Biochemist: What is the phenylalanine that stands out at this site?

Structural biologist: It belongs to the Cys-Gly-Phe-Ser motif of our target, a glutaredoxin from Ascomycota. The rest of the site is mostly helical.

Biochemist: The target sequence is: MTMLPICLLSTEVKAAIDKAVASAPVVLFMKGTPETPQCGFSRASIQILGLQGVDPKKFTAFNVLEDPELRQGIKEYSDWPTIPQLYVEKEFIGGCDILMSMHQNGELAKLLAEKGVLVTGEPETEK

The starting nanobody, numbered sequentially rather than by an antibody scheme, is: QVQLQESGGGLVQAGGSLRLSCAASGNIDSLEVMGWYRQAPGKEREFVAAIDDDGDALYADSVKGRFTISRDNAKNTVYLQMNSLKPEDTAVYYCASVVLGYWGQGTQVTVSS

Structural biologist: All structures and outcomes here come from computation and interface scoring, with nothing measured at the bench.

Biochemist: Take D53S/L58Y, in CDR2. Asp53 forms a salt bridge with target Arg43, and Leu58 rests against target Phe41 and Asp97.

Structural biologist: By the score, this design is far inferior to the start, and it has no reliable pose. Serine gives up the charge and tyrosine may crowd Phe41, but the effects can't be separated.

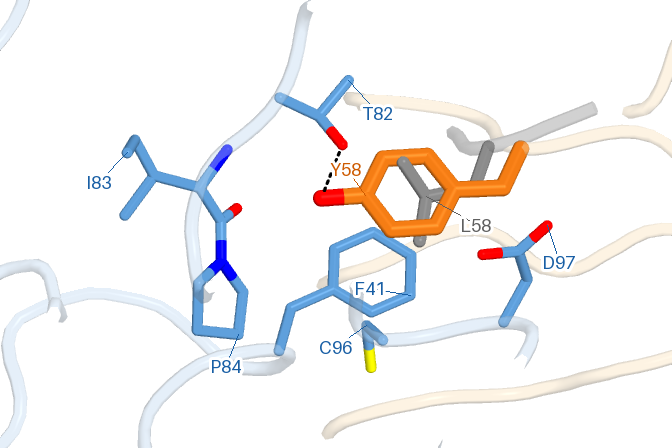
L58Y near target Phe41, Cys96 and Asp97, with the old side chain gray, the new one orange and target residues blue. Here and below, any dashes link polar atoms that lie close in one sampled model; only those that persist from model to model count as bonds in the text.

Biochemist: What about V33T/A57G? Val33, in CDR1, contacts target Phe41, Ala44 and Met100, while Ala57 only grazes Phe41.

Structural biologist: It scores about level with the start, which stays the current lead. Thr33 keeps only Phe41, and Gly57 still grazes it. New hydrogen bonds from Trp103 and the Val98 backbone to target Gln104 may offset the lost packing.

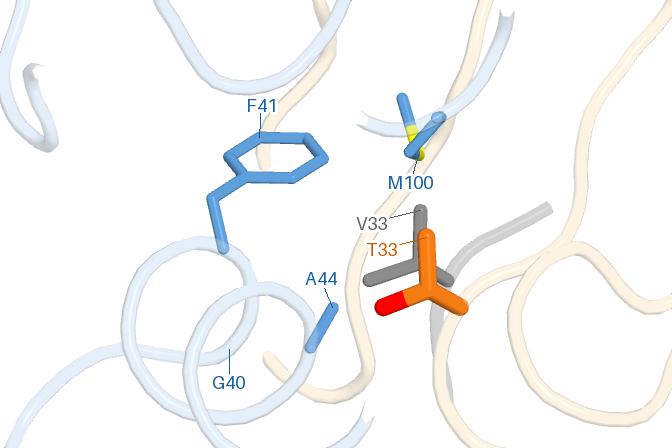
V33T beside target Gly40, Phe41, Ala44 and Met100.

Biochemist: And A50P/D56G? Ala50 lies against target Phe41, which Asp56 just brushes.

Structural biologist: The result is far inferior, with no dependable placement on the target. Proline removes a backbone hydrogen-bond donor and could distort the strand leading into CDR2, while glycine may loosen the loop.

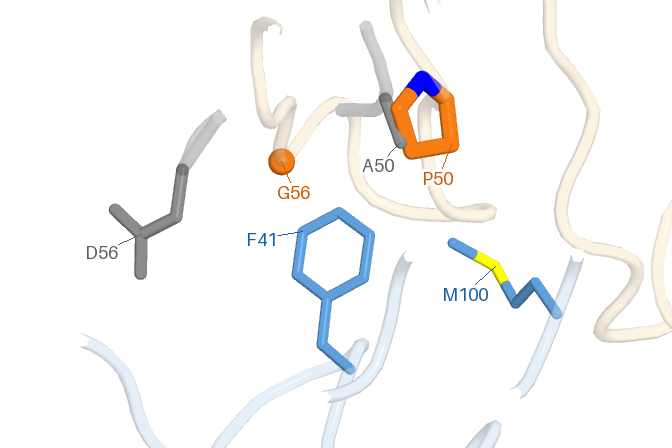
A50P and D56G with target Phe41 and Met100.

Biochemist: In E32K/D56I, Glu32 starts out against target Arg43, hydrogen bonded to target Gln47. Asp56 has its slight contact with Phe41.

Structural biologist: The score puts this one plainly below the current lead. Ile56 now packs against Phe41, but Lys32 brings a positive charge close to Arg43. Repulsion probably outweighs the added packing.

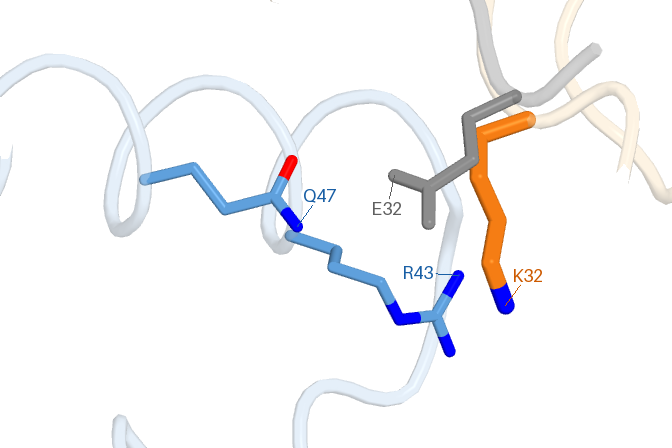
E32K next to target Arg43 and Gln47.

Biochemist: How does D52E/V99Q fare? Asp52 hydrogen bonds to the backbone of target Gly40 and presses against Gly40 and Phe41. Val99, in CDR3, meets target Ala44 and Gln47.

Structural biologist: It is far inferior, and its binding mode is unresolved. Both side chains grow longer, and glutamine puts a polar group where compact valine sits against a helix. Either change might disturb the fit.

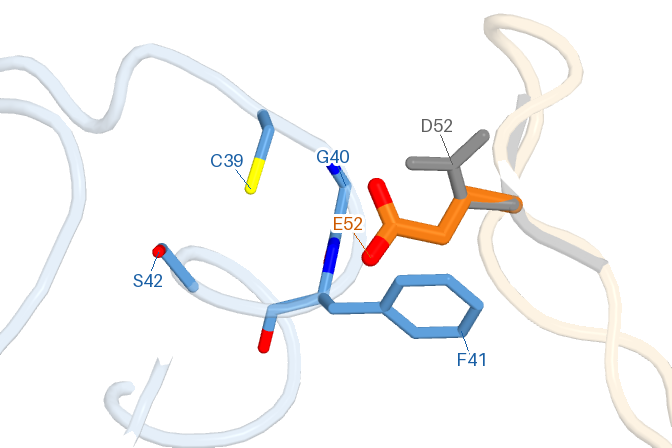
D52E overlaid on the earlier pose, by target Cys39, Gly40 and Phe41.

Biochemist: V33Q/D53S changes the valine against target Phe41, Ala44 and Met100, and the aspartate paired with target Arg43.

Structural biologist: That design is far inferior by the score, without a credible pose. A long polar glutamine seems ill suited to that nonpolar patch, although Ser53 could contribute too.

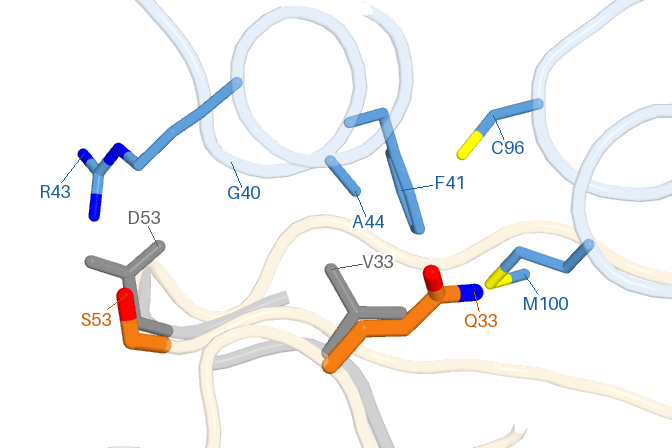
V33Q and D53S overlaid on the earlier pose, near target Phe41, Arg43, Ala44 and Met100.

Biochemist: What does D53H/Y59P do? Asp53 has the salt bridge to target Arg43, and Tyr59 makes no lasting target contact.

Structural biologist: It is clearly superior and becomes the current lead. Neither His53 nor Pro59 touches the target steadily, so the contacts don't explain the gain. A shift in CDR2 shape is possible. That salt bridge, at least, appears dispensable.

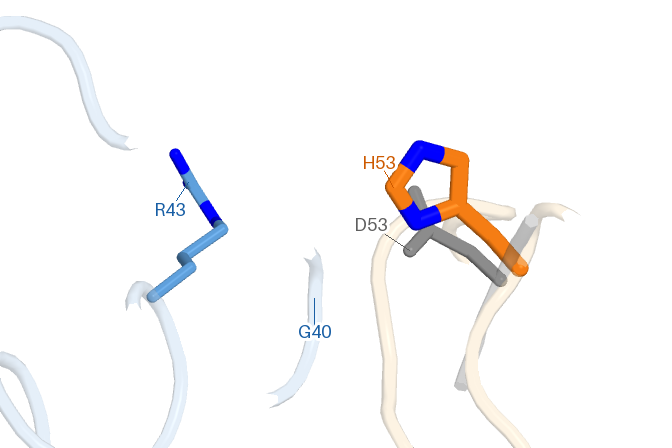
D53H with target Gly40 and Arg43.

Biochemist: On that background, consider L31I/V98H. Leu31 has no stable contact, while Val98 sits against target Met100 and Gln104.

Structural biologist: This is far inferior to the current lead, and no trustworthy pose emerges. Histidine's larger, polar ring may not fit beside Met100, though Ile31 isn't ruled out.

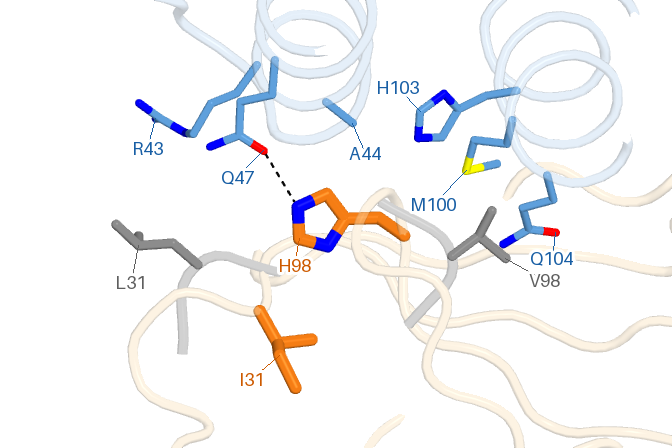
V98H and L31I with target Arg43, Met100, His103 and Gln104.

Biochemist: And L58E/V99T? Leu58 touches target Phe41 and Asp97, and Val99 now reaches target Ala44, Gln47 and Ile48.

Structural biologist: The score marks it far inferior, with its position on the target uncertain. Glutamate would bring a negative charge near Asp97, and threonine a hydroxyl onto a largely nonpolar surface. Both are plausible costs.

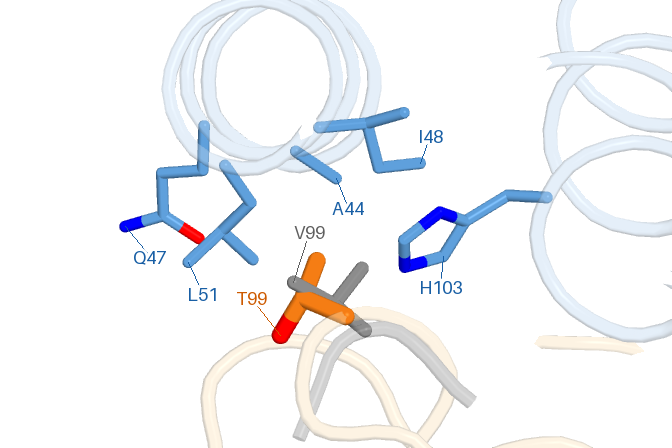
V99T among target Ala44, Gln47, Ile48 and Leu51.

Biochemist: A57I/V99F enlarges two side chains: Ala57, at the fringe of target Phe41, and Val99, against target Ala44, Gln47 and Ile48.

Structural biologist: It comes out far inferior, with no settled binding mode. Phenylalanine is nonpolar, so position 99 may be limited by size as well as polarity. Extra bulk at 57 could also interfere.

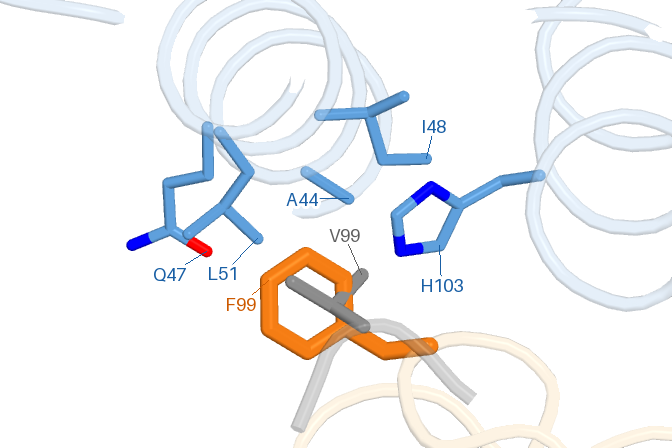
V99F facing target Ala44, Gln47, Ile48 and His103.

Biochemist: What about L100N/G101L, in CDR3? Neither Leu100 nor Gly101 holds a steady target contact.

Structural biologist: By the score it is plainly superior, and it takes over as the current lead. Leu101 packs against target His103 and Gln104, while Asn100 skims target Leu51. In the framework, Tyr37 and Arg45 gain Gln104 and Phe47 gains target Met100, although Val98 loses Gln104. The pair probably helps by covering more of that helix.

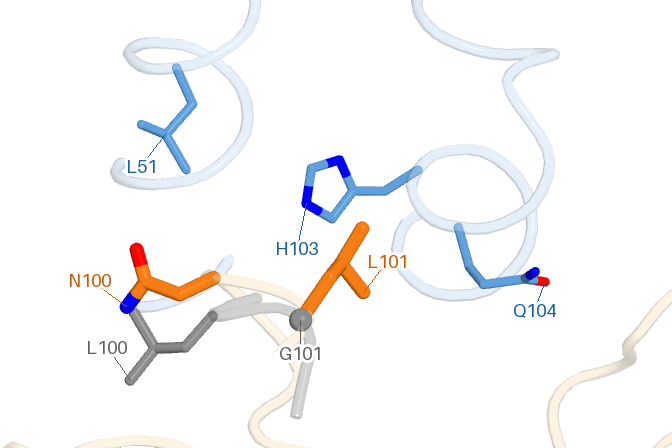
G101L and L100N with target Leu51, His103 and Gln104.

Biochemist: Then V33L/D56G. Val33 now contacts target Phe41 and Ala44, and Asp56 remains at the edge of Phe41.

Structural biologist: This design is clearly inferior. Leu33 adds target Met100, and Gly56 still brushes Phe41. Glu32 gains a salt bridge to target Arg43, and Tyr37 a hydrogen bond to the Met100 backbone. Those gains don't account for the drop, which might reflect crowding by leucine or flexibility from glycine.

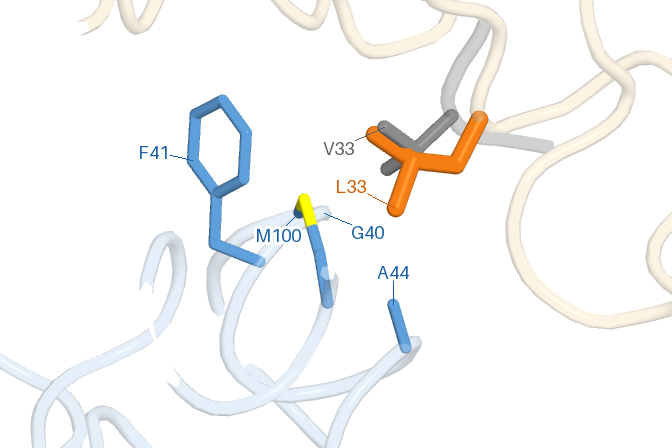
V33L against target Gly40, Phe41, Ala44 and Met100.

Biochemist: In the current lead, Leu31 leans on target Arg43 and Ala50 on target Met100. What happens with L31F/A50D?

Structural biologist: It is far inferior and yields no convincing pose. Aspartate would bury a charge beside Met100, near the target's own Asp97. That seems the likelier cost, though Phe31 arrives with it.

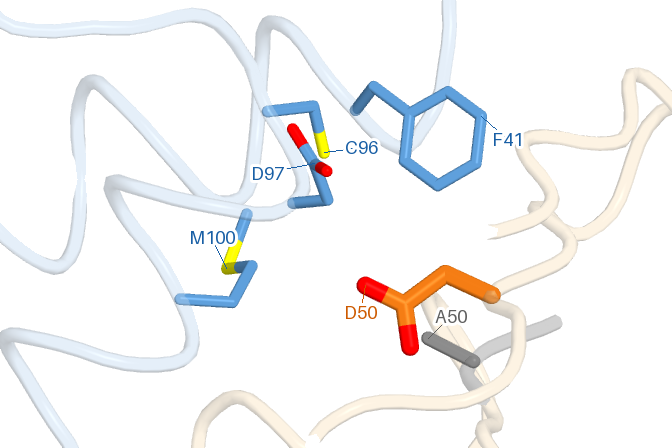
A50D near target Phe41, Cys96, Asp97 and Met100.

Biochemist: And D54K/L58A? Asp54 has no persistent contact, while Leu58 touches target Phe41, Cys96 and Asp97.

Structural biologist: The score rates it clearly superior, making it the current lead. Ala58 keeps only Phe41, Lys54 grazes target Gln38, and Val33 gains target Gly40. A smaller residue at 58 may let the nanobody settle closer, which fits the poor showing with tyrosine and glutamate. The charge reversal at 54 could matter too.

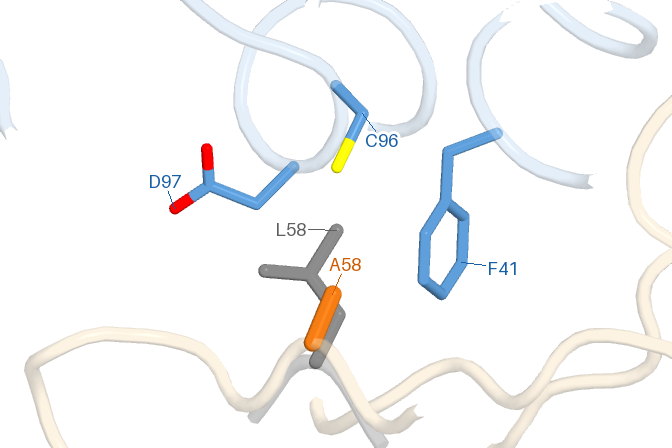
L58A beside target Phe41, Cys96 and Asp97.

Biochemist: L31F/D52E changes the leucine on target Arg43 and the aspartate that contacts target Gly40 and Phe41.

Structural biologist: It scores roughly the same, so the current lead stays. Phe31 has no steady contact, and Glu52 keeps the packing without the backbone hydrogen bond. Val33 loses Gly40, and the salt bridge to Arg43 passes from Asp29 to Glu32. That exchange may compensate, and both mutations seem tolerable in this setting.

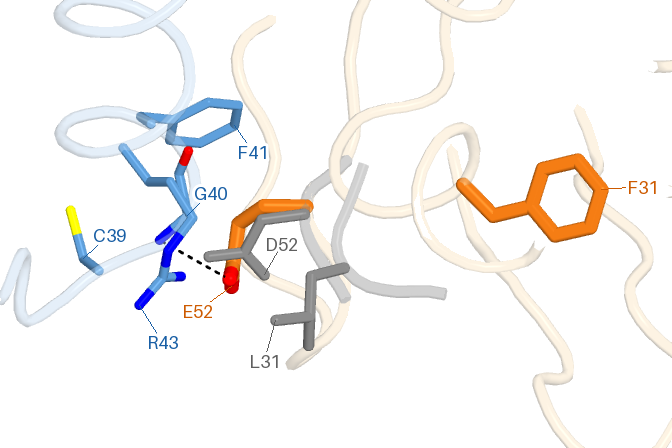
D52E and L31F with target Gly40, Phe41 and Arg43.

Biochemist: What of L31I/D56G, with Leu31 against target Arg43 and Asp56 just reaching target Phe41?

Structural biologist: It is plainly inferior by the score. Ile31 leaves Arg43, Gly56 still grazes Phe41, and Asp52 loses its hydrogen bond to target Gly40. Each design with Gly56 has scored lower, so perhaps glycine unsettles CDR2, but it never appears alone.

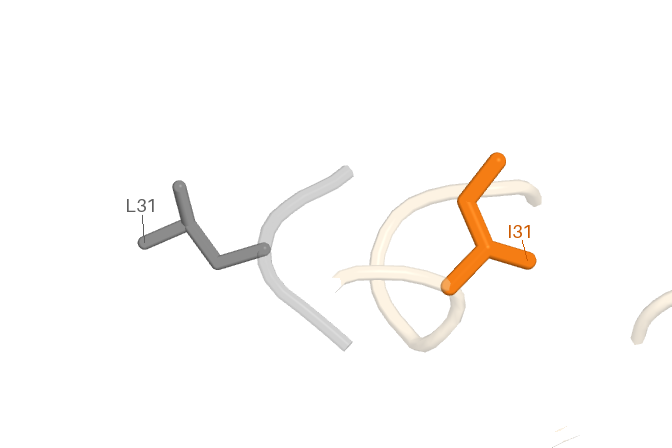
L31I with the old binder overlaid on the new pose and no target residue close enough to draw.

Biochemist: L31M/V98L keeps both positions nonpolar. Leu31 contacts target Arg43, and Val98 contacts target Met100.

Structural biologist: The design is far inferior. Leu98 still touches Met100, but Met31 leaves Arg43. Asp29 loses its salt bridge, Val99 loses target Ile48, and Ala50 shifts from Met100 to target Phe41. Glu32 gains packing on Arg43, and Tyr37 a hydrogen bond to the Met100 backbone. As with histidine, extra bulk at 98 may push the interface out of register.

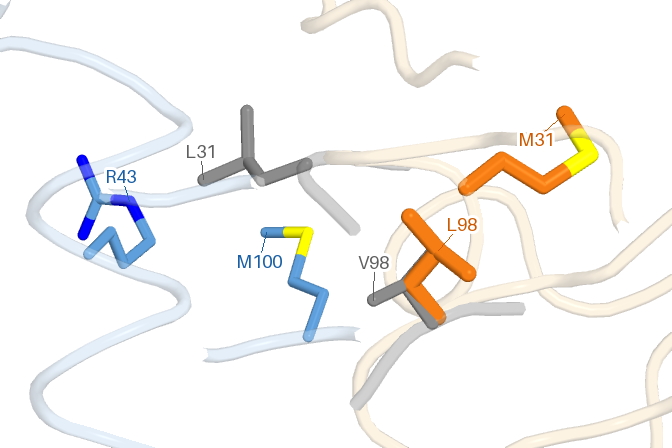
V98L and L31M with target Arg43 and Met100.

Biochemist: How about L31K/L101F? Leu31 rests on target Arg43, and Leu101 on target His103 and Gln104.

Structural biologist: The score finds it clearly inferior. Lys31 keeps Arg43 and adds a hydrogen bond through its own backbone, and Phe101 keeps both partners. However, Val33 loses target Gly40 and Val99 loses target Ile48. The larger ring may shift the pose, or lysine may be uncomfortable beside arginine.

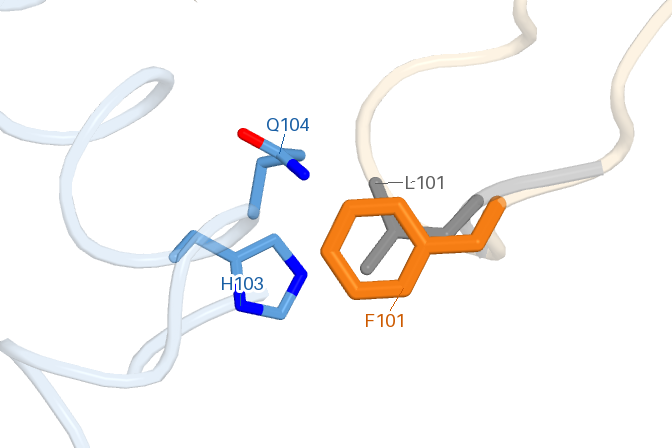
L101F against target His103 and Gln104.

Biochemist: And I51F/D52E? Ile51 has only a glancing contact with target Phe41, while Asp52 packs there and hydrogen bonds to target Gly40.

Structural biologist: It is far inferior, with no reliable pose. Since this same background tolerates Glu52 alongside Phe31, suspicion falls on Phe51, whose ring may distort the base of CDR2.

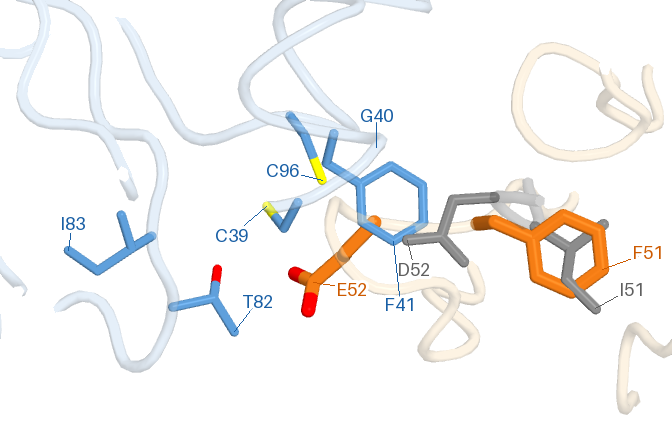
D52E and I51F overlaid on the earlier pose, near target Cys39, Gly40, Phe41 and Cys96.

Biochemist: Which design is best overall?

Structural biologist: The one carrying D53H/D54K/L58A/Y59P/L100N/G101L. It is far superior to the start by the score, and its interface is predicted with confidence. Its sequence is: QVQLQESGGGLVQAGGSLRLSCAASGNIDSLEVMGWYRQAPGKEREFVAAIDHKGDAAPADSVKGRFTISRDNAKNTVYLQMNSLKPEDTAVYYCASVVNLYWGQGTQVTVSS

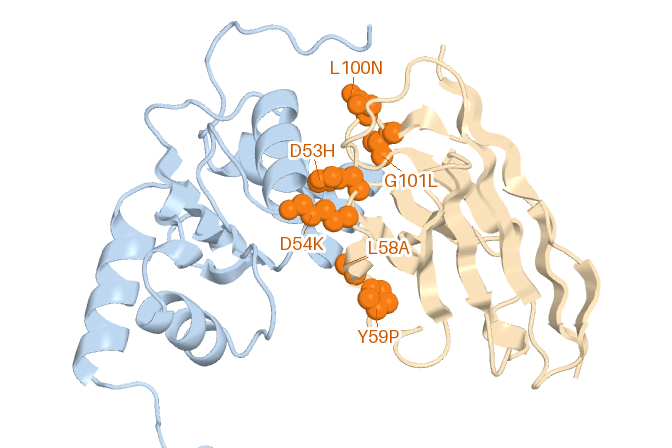
The final complex, with the target pale blue, the binder pale orange and side chains that differ from the start as orange spheres.

Biochemist: So what does this target want from a binder?

Structural biologist: The predictions favor compact nonpolar side chains around target Phe41 and Met100, supplied by Val33, Ala50, Ala58 and Val98, with Val99 against target Ala44, Gln47 and Ile48. Asp52 hydrogen bonds to the target Gly40 backbone, though glutamate can be tolerated there. Target Arg43 takes a salt bridge from Asp29 and packing from Leu31.

They also favor covering the target helix from Asp97 to Gln104. Leu101 lies on His103 and Gln104, supported along that helix by framework Tyr37, Arg45, Phe47 and Trp103.

The predictions disfavor bulk at binder positions 51, 58, 98 and 99, polar replacements for Val99, and glycine at 56. They also argue against positive charge beside target Arg43 and further negative charge near target Asp97, where the binder's Asp61 already sits. Because the mutations come in pairs, each of these preferences remains an inference.